Target, a putative excise protein from a viral metagenome (possibly a single domain of it): MGTDRKNWKIIKASSERNLKLFQVAECIGMTAPTFNRSINGKRPFTIDEKRSLSKLFRIPQKKLFAADNENE

Starting binder, a nanobody (VHH): QVQLQESGGGLVQAGGSLRLSCAASGIIEDINTVAWYRQTPGKQRERIAIITSEGRIKYVDSVKGRFTISRDDAKNTMYLQMNSLIPEDTAVYYCNLVAWVGGEIEFFWGRGTQVTVSS

Structure prediction before any mutation:
């Protein structure tokens, strides 16, 4: 079992919009435990979940889920 | 200023139906998600139905097959059709709207409407 990185882009987008992570989970139809697993890199987001997050934050999926070393 | 107004609650006998409405007023750039919650005294609000931003509809198990969430974006109104009601459905029902307003994402809540199901 690899330890995956936290999804810092999602955390940053949430913080910039004054959203708690549990509120983000609610908006995209996820339970808080499942969302936390995805945030901590233990479970990949599904395609539908990625679309929901992209629409919620108004950030393109490619930018939102890019690896950190691709972020300028 | 965006405001939510719920209607359609009331007293109904078990086995009956109610249709809840939630109308949004004010200027909304873009509706992201719509949801219905309910709360009984002494308990936390629970989300029972949601339409996600990409259009998926989800229900908690206790209402699946009996409740239907929908939205009419032309009227900025969301609905909850409640069929085959049982006494356990007795609660205050709240609508929840997540939307972009003035370049920011905002959460809006209705004041709630009482639904009482008698046996």
């Amino acid at each position: 079992m690899g330890t995956d990185r936290k999804n810092w882009k999602i955390i940053k987008a949430s913080s910039e919009r004054n959203l708690k992570l549990f509120q983000v989970a609610e908006c995209i139809g996820m339970t808080a435990p499942t969302f936390n697993r995805s945030i901590n890199g233990k479970r990949p987001f599904t395609i539908d979940e990625k679309r929901s997050l992209s629409k919620l934050f108004r950030i393109p999926q490619k930018k939102l889920f890019a690896a950190d070393n691709e972020n300028e | 200023q965006v405001q939510l107004q719920e209607s359609g609650g009331g007293l109904v006998q078990a086995g009956g139906s109610l249709r809840l409405s939630c109308a949004a007023s004010g200027i909304i750039e873009d509706i992201n998600t719509v949801a219905w919650y309910r709360q009984t005294p002494g308990k936390q609000r629970e989300r029972i139905a949601i339409i996600t931003s990409e259009g998926r509809i989800k229900y908690v198990d206790s209402v699946k097959g009996r409740f239907t969430i929908s939205r009419d974006d032309a009227k900025n109104t969301m609905y909850l059709q409640m069929n085959s009601l049982i006494p356990e459905d007795t609660a205050v029902y709240y609508c929840n709207l997540v939307a972009w307003v003035g370049g920011e994402i905002e959460f809006f809540w209705g004041r709630g409407t009482q639904v009482t199901v008698s046996s």

The site was largely helical and offered nonpolar side chains (Leu19, Cys27, Ile28, Leu56 and Phe57) alongside charged ones (Arg17, Glu26, Asp48, Arg51, Lys55 and Arg58). All structures and binding effects described here were computed, and none was measured. Residues are numbered sequentially along each chain, without an antibody numbering scheme. Each variant was made from, and compared with, the best design so far, called the incumbent.

The first change, W100S, replaced a CDR3 tryptophan that lay against target Phe57 and Arg58 and hydrogen-bonded to the Leu56 backbone. With this change, the complex was predicted to form less readily. No reliable binding arrangement emerged, plausibly because serine could not cover the surface that the indole ring had.

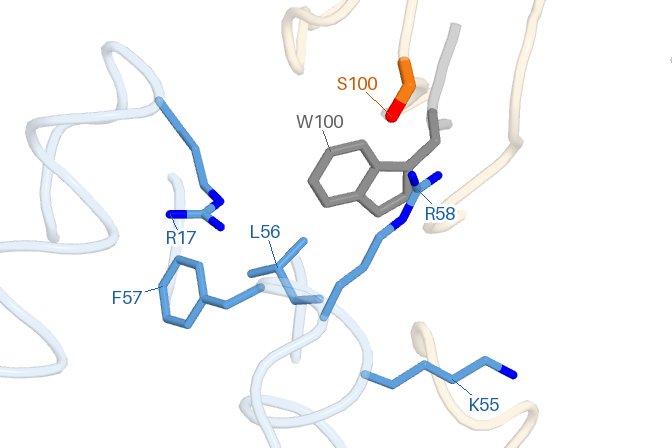
W100S near target Leu56, Phe57 and Arg58, with the old side chain gray, the new one orange and target residues blue. Each close-up shows one of several predicted models, with close polar atoms joined by dashes; a bond that most other predictions lack is treated as absent in the text.

S53G removed a CDR2 side chain that rested against target Lys55 and hydrogen-bonded to the backbone of target Ser52. The variant showed improved predicted binding and became the incumbent. Gly53 only grazed Lys55, and binder Ile105 lost contact with Leu19, but an unfavorable approach of binder Glu54 to target Asp48 also disappeared. Glycine may have let the loop relax and separate those like charges.

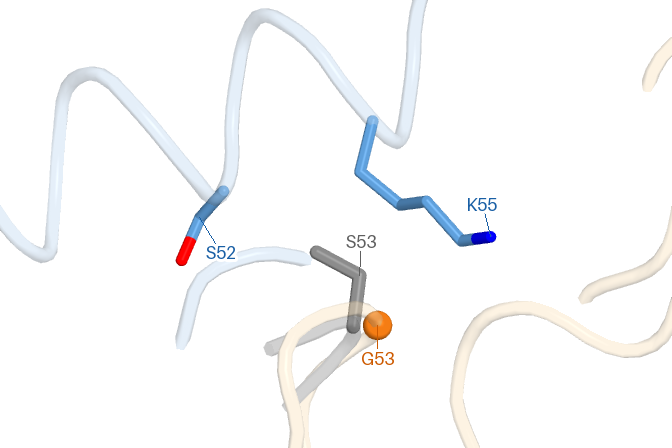
S53G beside target Ser52 and Lys55.

E29D, I50V and F107K were made together. Binder Glu29 (CDR1) had formed a salt bridge with target Arg58, Ile50 (CDR2) had skimmed Glu26, Cys27 and Gly29, and Phe107 (CDR3) had covered Leu19, Gln23 and Cys27. Predicted binding became much worse, and the variant could not be placed with confidence. A charged lysine on that mostly nonpolar patch was a plausible cause, although the changes were not separated.

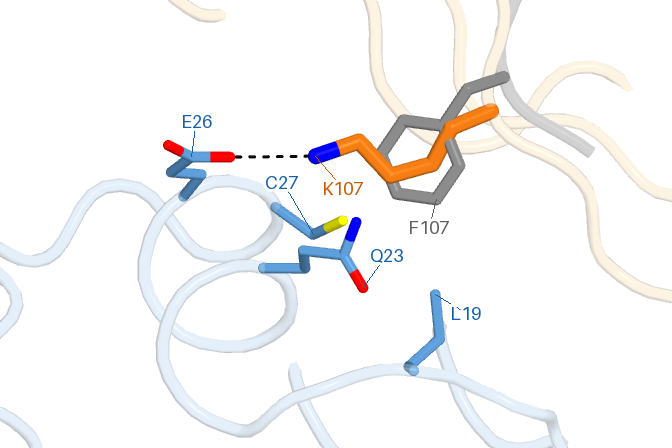
F107K beside target Leu19, Gln23, Glu26 and Cys27.

T52I altered a CDR2 threonine that leaned on target Ile28. The predicted effect was favorable, and the change was kept. Isoleucine retained that contact and also reached target Gly29, so a little more nonpolar surface appeared to suit the loop as it then stood.

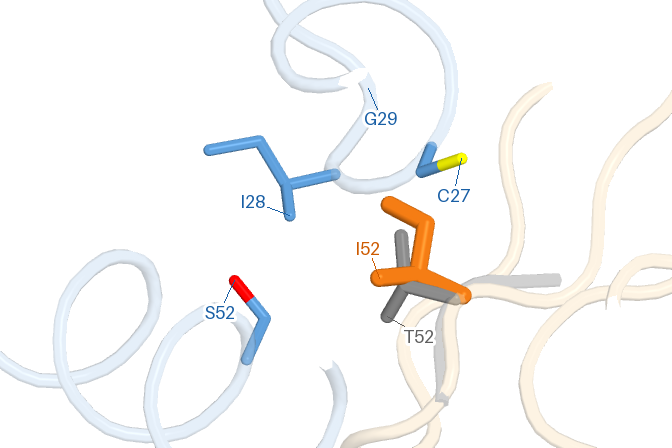
T52I near target Ile28, Gly29 and Ser52.

The next variant combined T33V, I52V and E54G. Binder Thr33 (CDR1) had hydrogen-bonded to the backbone of target Cys27, Ile52 had touched Ile28 and Gly29, and Glu54 (CDR2) had lain along target Arg51 and Ser52. This variant was predicted to bind more strongly than the incumbent and replaced it.

Val33 sat against Cys27, Val52 met Cys27 and Ile28, and Gly54 brushed Arg51 and Lys55. New hydrogen bonds joined binder Asn32 to the Lys55 backbone and the Gly53 backbone to target Ser52. Binder Arg56 exchanged a hydrogen bond to the Ile28 backbone for a salt bridge with Asp48. Smaller CDR2 residues may have allowed a closer fit, but no single change could be credited.

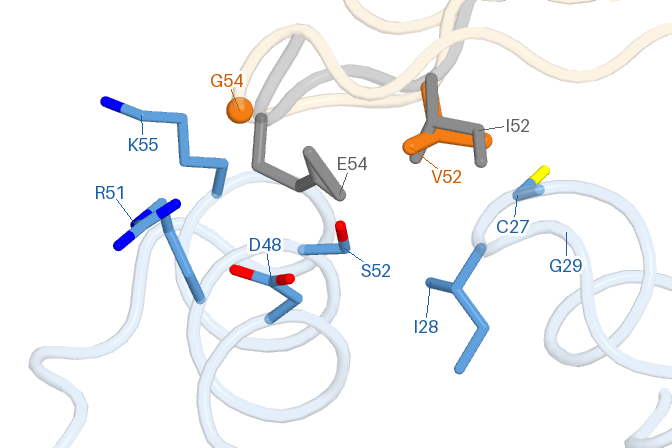
I52V and E54G among target Cys27, Ile28, Arg51, Ser52 and Lys55.

D30Y, R56I and I105Y followed. Binder Asp30 (CDR1) had been in marginal contact with target Arg58, Arg56 (CDR2) had paired with Asp48, and Ile105 (CDR3) had nestled against Arg17, Leu19 and Leu56. With these changes, the complex was expected to form far less readily.

Tyr30 remained marginal, and Ile56 touched Asp48 without charge pairing. Tyr105 met Leu19 and Leu56 and hydrogen-bonded to the Leu56 backbone, while binder Trp100 lost its own bond to that backbone and its contact with Phe57. The Glu29 salt bridge to target Arg58 also broke. The tyrosine at 105 may have displaced Trp100, though the other changes could have contributed.

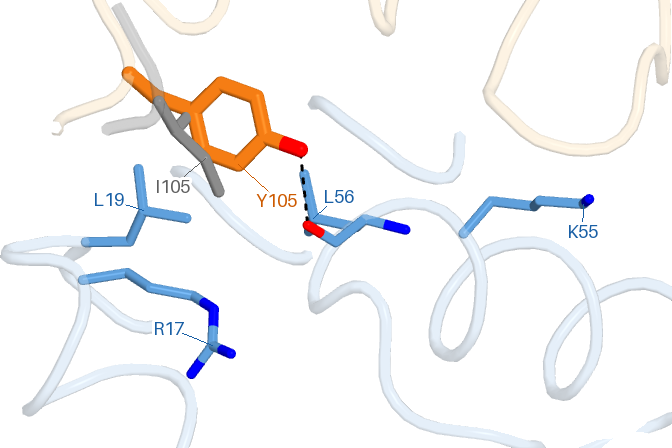
I105Y near target Arg17, Leu19, Lys55 and Leu56.

D30E, V52T and R56T replaced the aspartate at the edge of target Arg58, the valine on Cys27 and Ile28, and the arginine paired with Asp48. The variant showed better computed binding, and all three changes were carried forward.

Glu30 formed a salt bridge with target Arg58, presumably through its longer reach. The restored Thr52 touched Ile28 and hydrogen-bonded to target Ser52, which lost its bond to the Gly53 backbone. Thr56 only skimmed target Asp48 and Ser52, and binder Trp100 and Ile105 left Arg17. The Asp48 salt bridge was thus dispensable in this combination, perhaps offset by the new polar contacts.

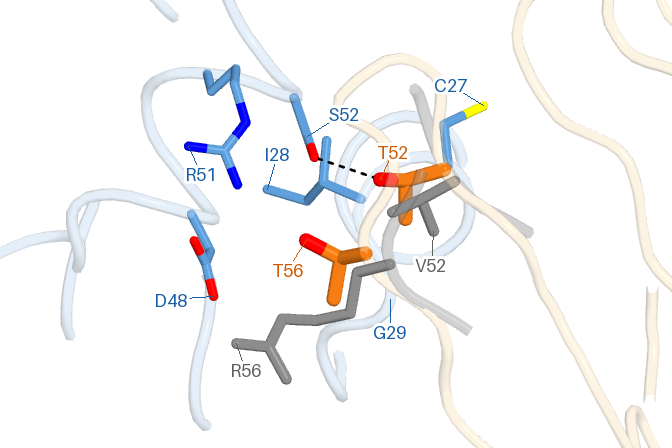
V52T and R56T near target Ile28, Asp48 and Ser52.

E30D, I50V and F107T shortened the glutamate paired with target Arg58, the isoleucine bordering Glu26, Cys27 and Gly29, and the phenylalanine over Leu19, Gln23 and Cys27. For this set, predicted binding fell sharply. Asp30 kept the salt bridge and binder Ile105 regained Arg17, but neither Val50 nor Thr107 held a lasting target contact. Loss of nonpolar coverage, particularly by the aromatic ring, was the likelier explanation.

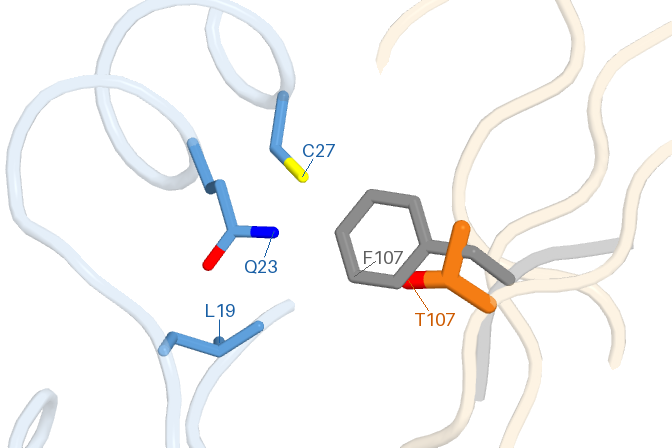
F107T beside target Leu19, Gln23 and Cys27.

T52R replaced the threonine that touched target Ile28 and hydrogen-bonded to target Ser52. The computed effect was strongly unfavorable. Arginine stayed against Ile28 and bonded to its backbone, but the Ser52 bond was gone, and binder Lys58 no longer rested on target Gly29. The long side chain may have disturbed its neighbors.

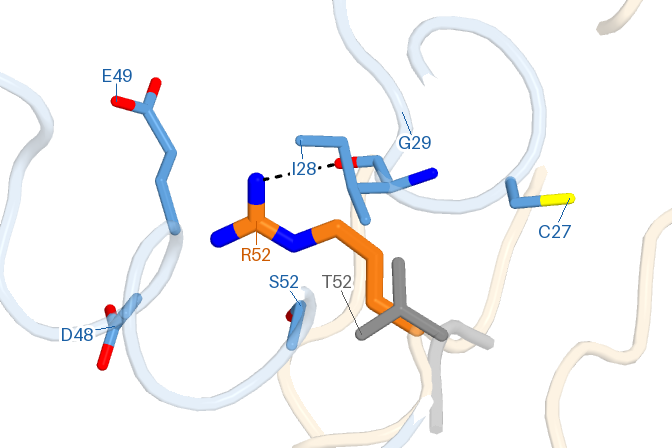
T52R near target Ile28, Gly29, Asp48 and Ser52.

T52I was then repeated in the current incumbent, where the threonine had those same contacts with target Ile28 and Ser52. This time the variant was predicted to bind far less strongly than the incumbent. Isoleucine touched both residues but could not hydrogen-bond through its side chain, and the Gly53 backbone bonded to Ser52 instead. When this change had helped, binder positions 54 and 56 held long residues and Thr52 made no such bond. The value of the hydroxyl therefore seemed to depend on the surrounding loop.

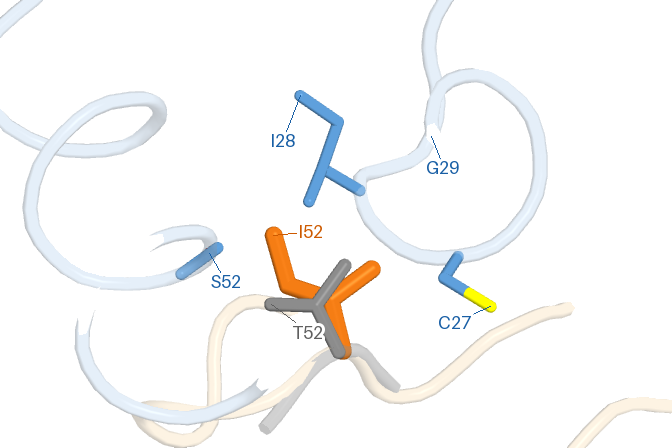
T52I among target Cys27, Ile28, Gly29 and Ser52.

V98W enlarged a CDR3 residue that sat against target Cys27. With tryptophan there, the complex was predicted to form less readily. Trp98 reached Leu19 and Gln23 as well as Cys27, but binder Phe107 lost Leu19 and Gln23, and Ile105 shifted from Leu19 to Arg17. The ring apparently took over surface that its neighbors had already covered.

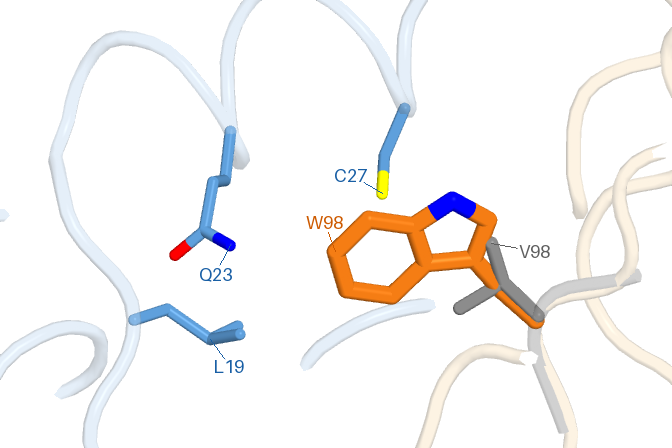
V98W beside target Leu19, Gln23 and Cys27.

E30S, V33W and K58H altered the glutamate paired with target Arg58, the valine on Cys27, and a CDR2 lysine that lay against target Gly29 and hydrogen-bonded to its backbone. The variant showed greatly reduced predicted binding. Its placement was too uncertain to assign contacts, so crowding by Trp33 and the loss of polar anchors both remained possible causes.

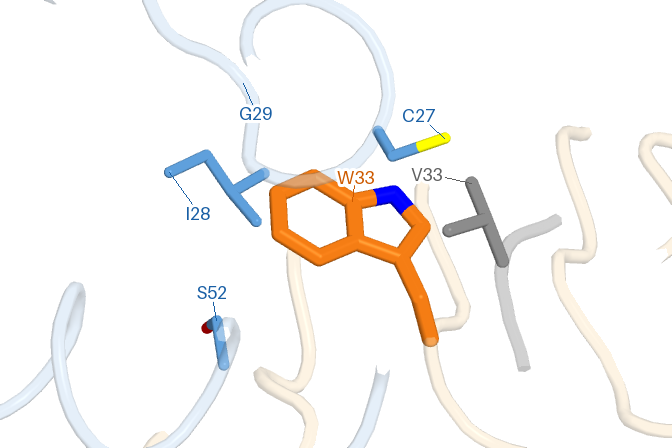
V33W near target Cys27, Ile28, Gly29 and Ser52.

T56W replaced a threonine that was only just in touch with target Asp48 and Ser52. In this case, modelled binding worsened. Tryptophan lay against target Asp48 and Glu49, and covering those carboxylates with a largely nonpolar ring may have cost more than the added contact returned.

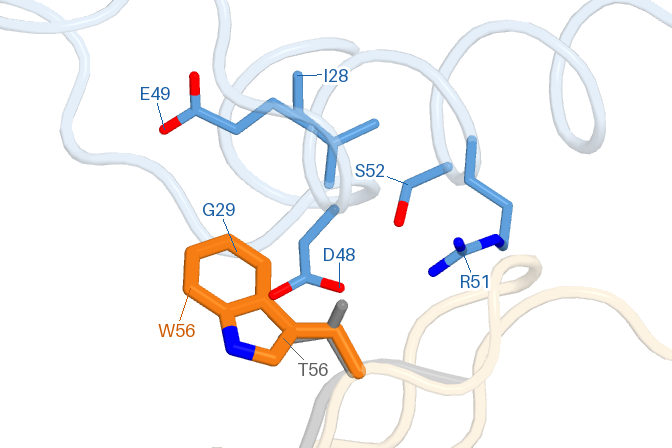
T56W near target Asp48, Glu49 and Ser52.

W100D put an acid in place of the tryptophan on target Phe57 and Arg58. The predicted effect was highly unfavorable. Asp100 formed a salt bridge with Arg58, but binder Glu29 lost its own, and the Phe57 contact vanished. One ion pair had seemingly been traded for another at the cost of the ring, consistent with the result for serine.

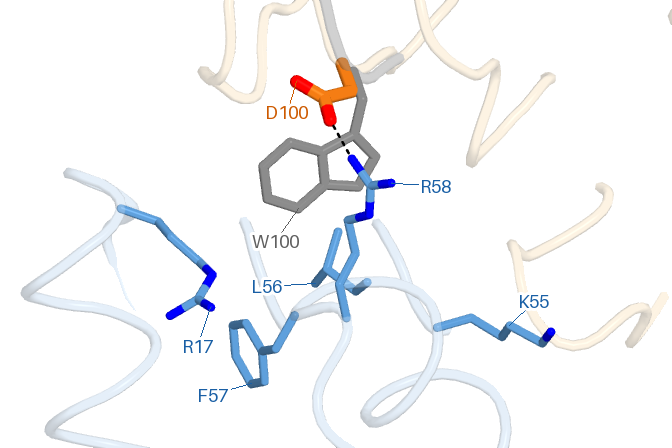
W100D near target Leu56, Phe57 and Arg58.

I50N, I105S and F107M changed the isoleucine skirting target Glu26, Cys27 and Gly29, the isoleucine on Leu19 and Leu56, and the phenylalanine on Leu19, Gln23 and Cys27. The variant was expected to bind much more weakly than the incumbent, and no dependable model of the complex was obtained. Two polar replacements and the loss of a ring probably depleted the nonpolar face, although their shares were unresolved.

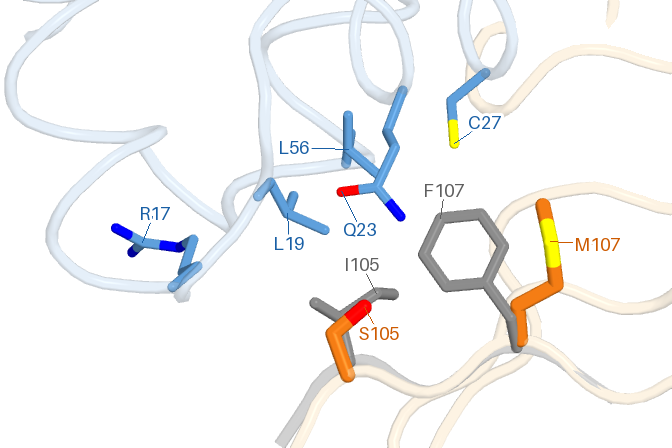
F107M and I105S, with the variant laid onto the earlier design's pose, near target Leu19, Gln23, Cys27 and Leu56.

G54M added a side chain where the glycine backbone had hydrogen-bonded to target Arg51. With methionine there, the complex was predicted to form much less readily. Met54 lay against target Arg51, Ser52 and Lys55, and elsewhere binder Glu30 paired with Lys55, Tyr37 bonded to Glu26 and Ile105 touched Arg17. However, the hydrogen bonds of binder Gly54, Asn32 and Thr52 were lost, suggesting that the added bulk had shifted the binder out of a better fit.

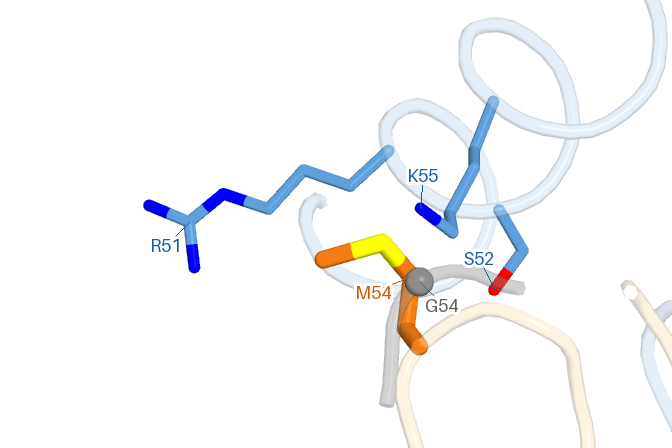
G54M beside target Arg51, Ser52 and Lys55.

T52W put a large ring in place of the threonine that met target Ile28 and bonded to target Ser52. The variant showed a steep drop in computed binding. Trp52 touched target Ile28, Gly29 and Ser52 without that bond. Binder Lys58 lost its hold on Gly29, and framework Arg47 lost its hydrogen bond to the Glu26 backbone. As with arginine, a large residue appeared to push neighboring anchors away.

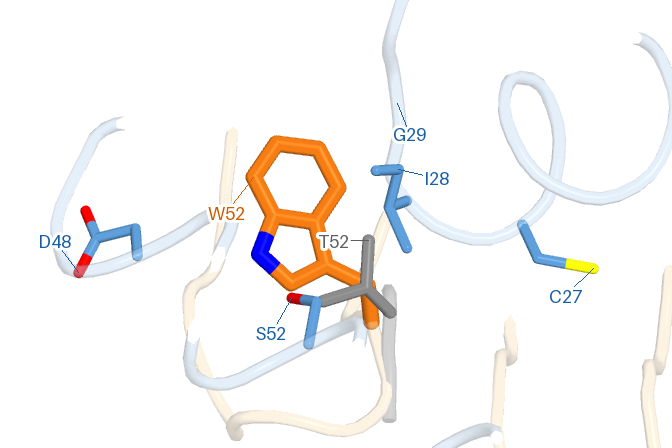
T52W among target Cys27, Ile28, Gly29 and Ser52.

E30D, G53D and G54E shortened the glutamate paired with target Arg58 and replaced the glycines that grazed Lys55 and bonded to Arg51. Here, predicted binding became far worse, and the binder's position could not be established. Despite the basic target residues nearby, the new acids may have crowded the loop or revived the repulsion from target Asp48.

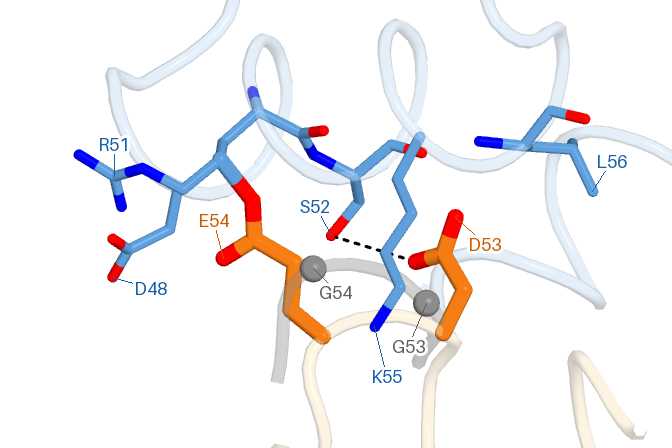
G53D and G54E near target Asp48, Arg51, Ser52 and Lys55.

The best design overall carried D30E, T33V, S53G, E54G and R56T, with position 52 returned to threonine. It was predicted to bind far better than the starting nanobody, and its interface was modelled with confidence.

Final binder: QVQLQESGGGLVQAGGSLRLSCAASGIIEEINVVAWYRQTPGKQRERIAIITGGGTIKYVDSVKGRFTISRDDAKNTMYLQMNSLIPEDTAVYYCNLVAWVGGEIEFFWGRGTQVTVSS

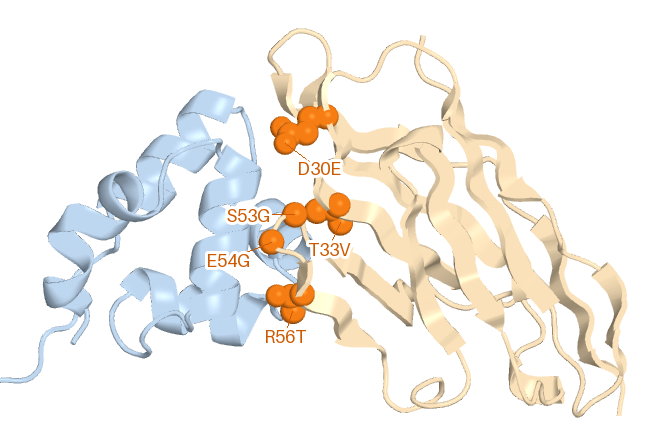
The whole final complex, with the target pale blue, the binder pale orange and side chains that differ from the start shown as orange spheres.

The predictions favored a nonpolar binder face made of Trp100 on target Phe57 and Arg58, Ile105 on Leu19 and Leu56, Phe107 on Leu19, Gln23 and Cys27, and compact valines at 33 and 98 on Cys27. Around it, the best design held acids at 29 and 30 for target Arg58, with Asn32, Arg47 and Lys58 bonding to the target backbone at Lys55, Glu26 and Gly29, respectively. In CDR2, small residues were preferred: glycines at 53 and 54 and, in that setting, threonines at 56 and at 52, where the hydroxyl reached target Ser52.

The predictions disfavored added bulk at binder positions 52, 54, 56 and 98, and small polar or acidic replacements for Trp100. Variants that altered Ile50, Ile105 or Phe107, or put acids at 53 and 54, also fared poorly, although those changes were only tested in combination. New contacts generally did not help when they displaced existing ones.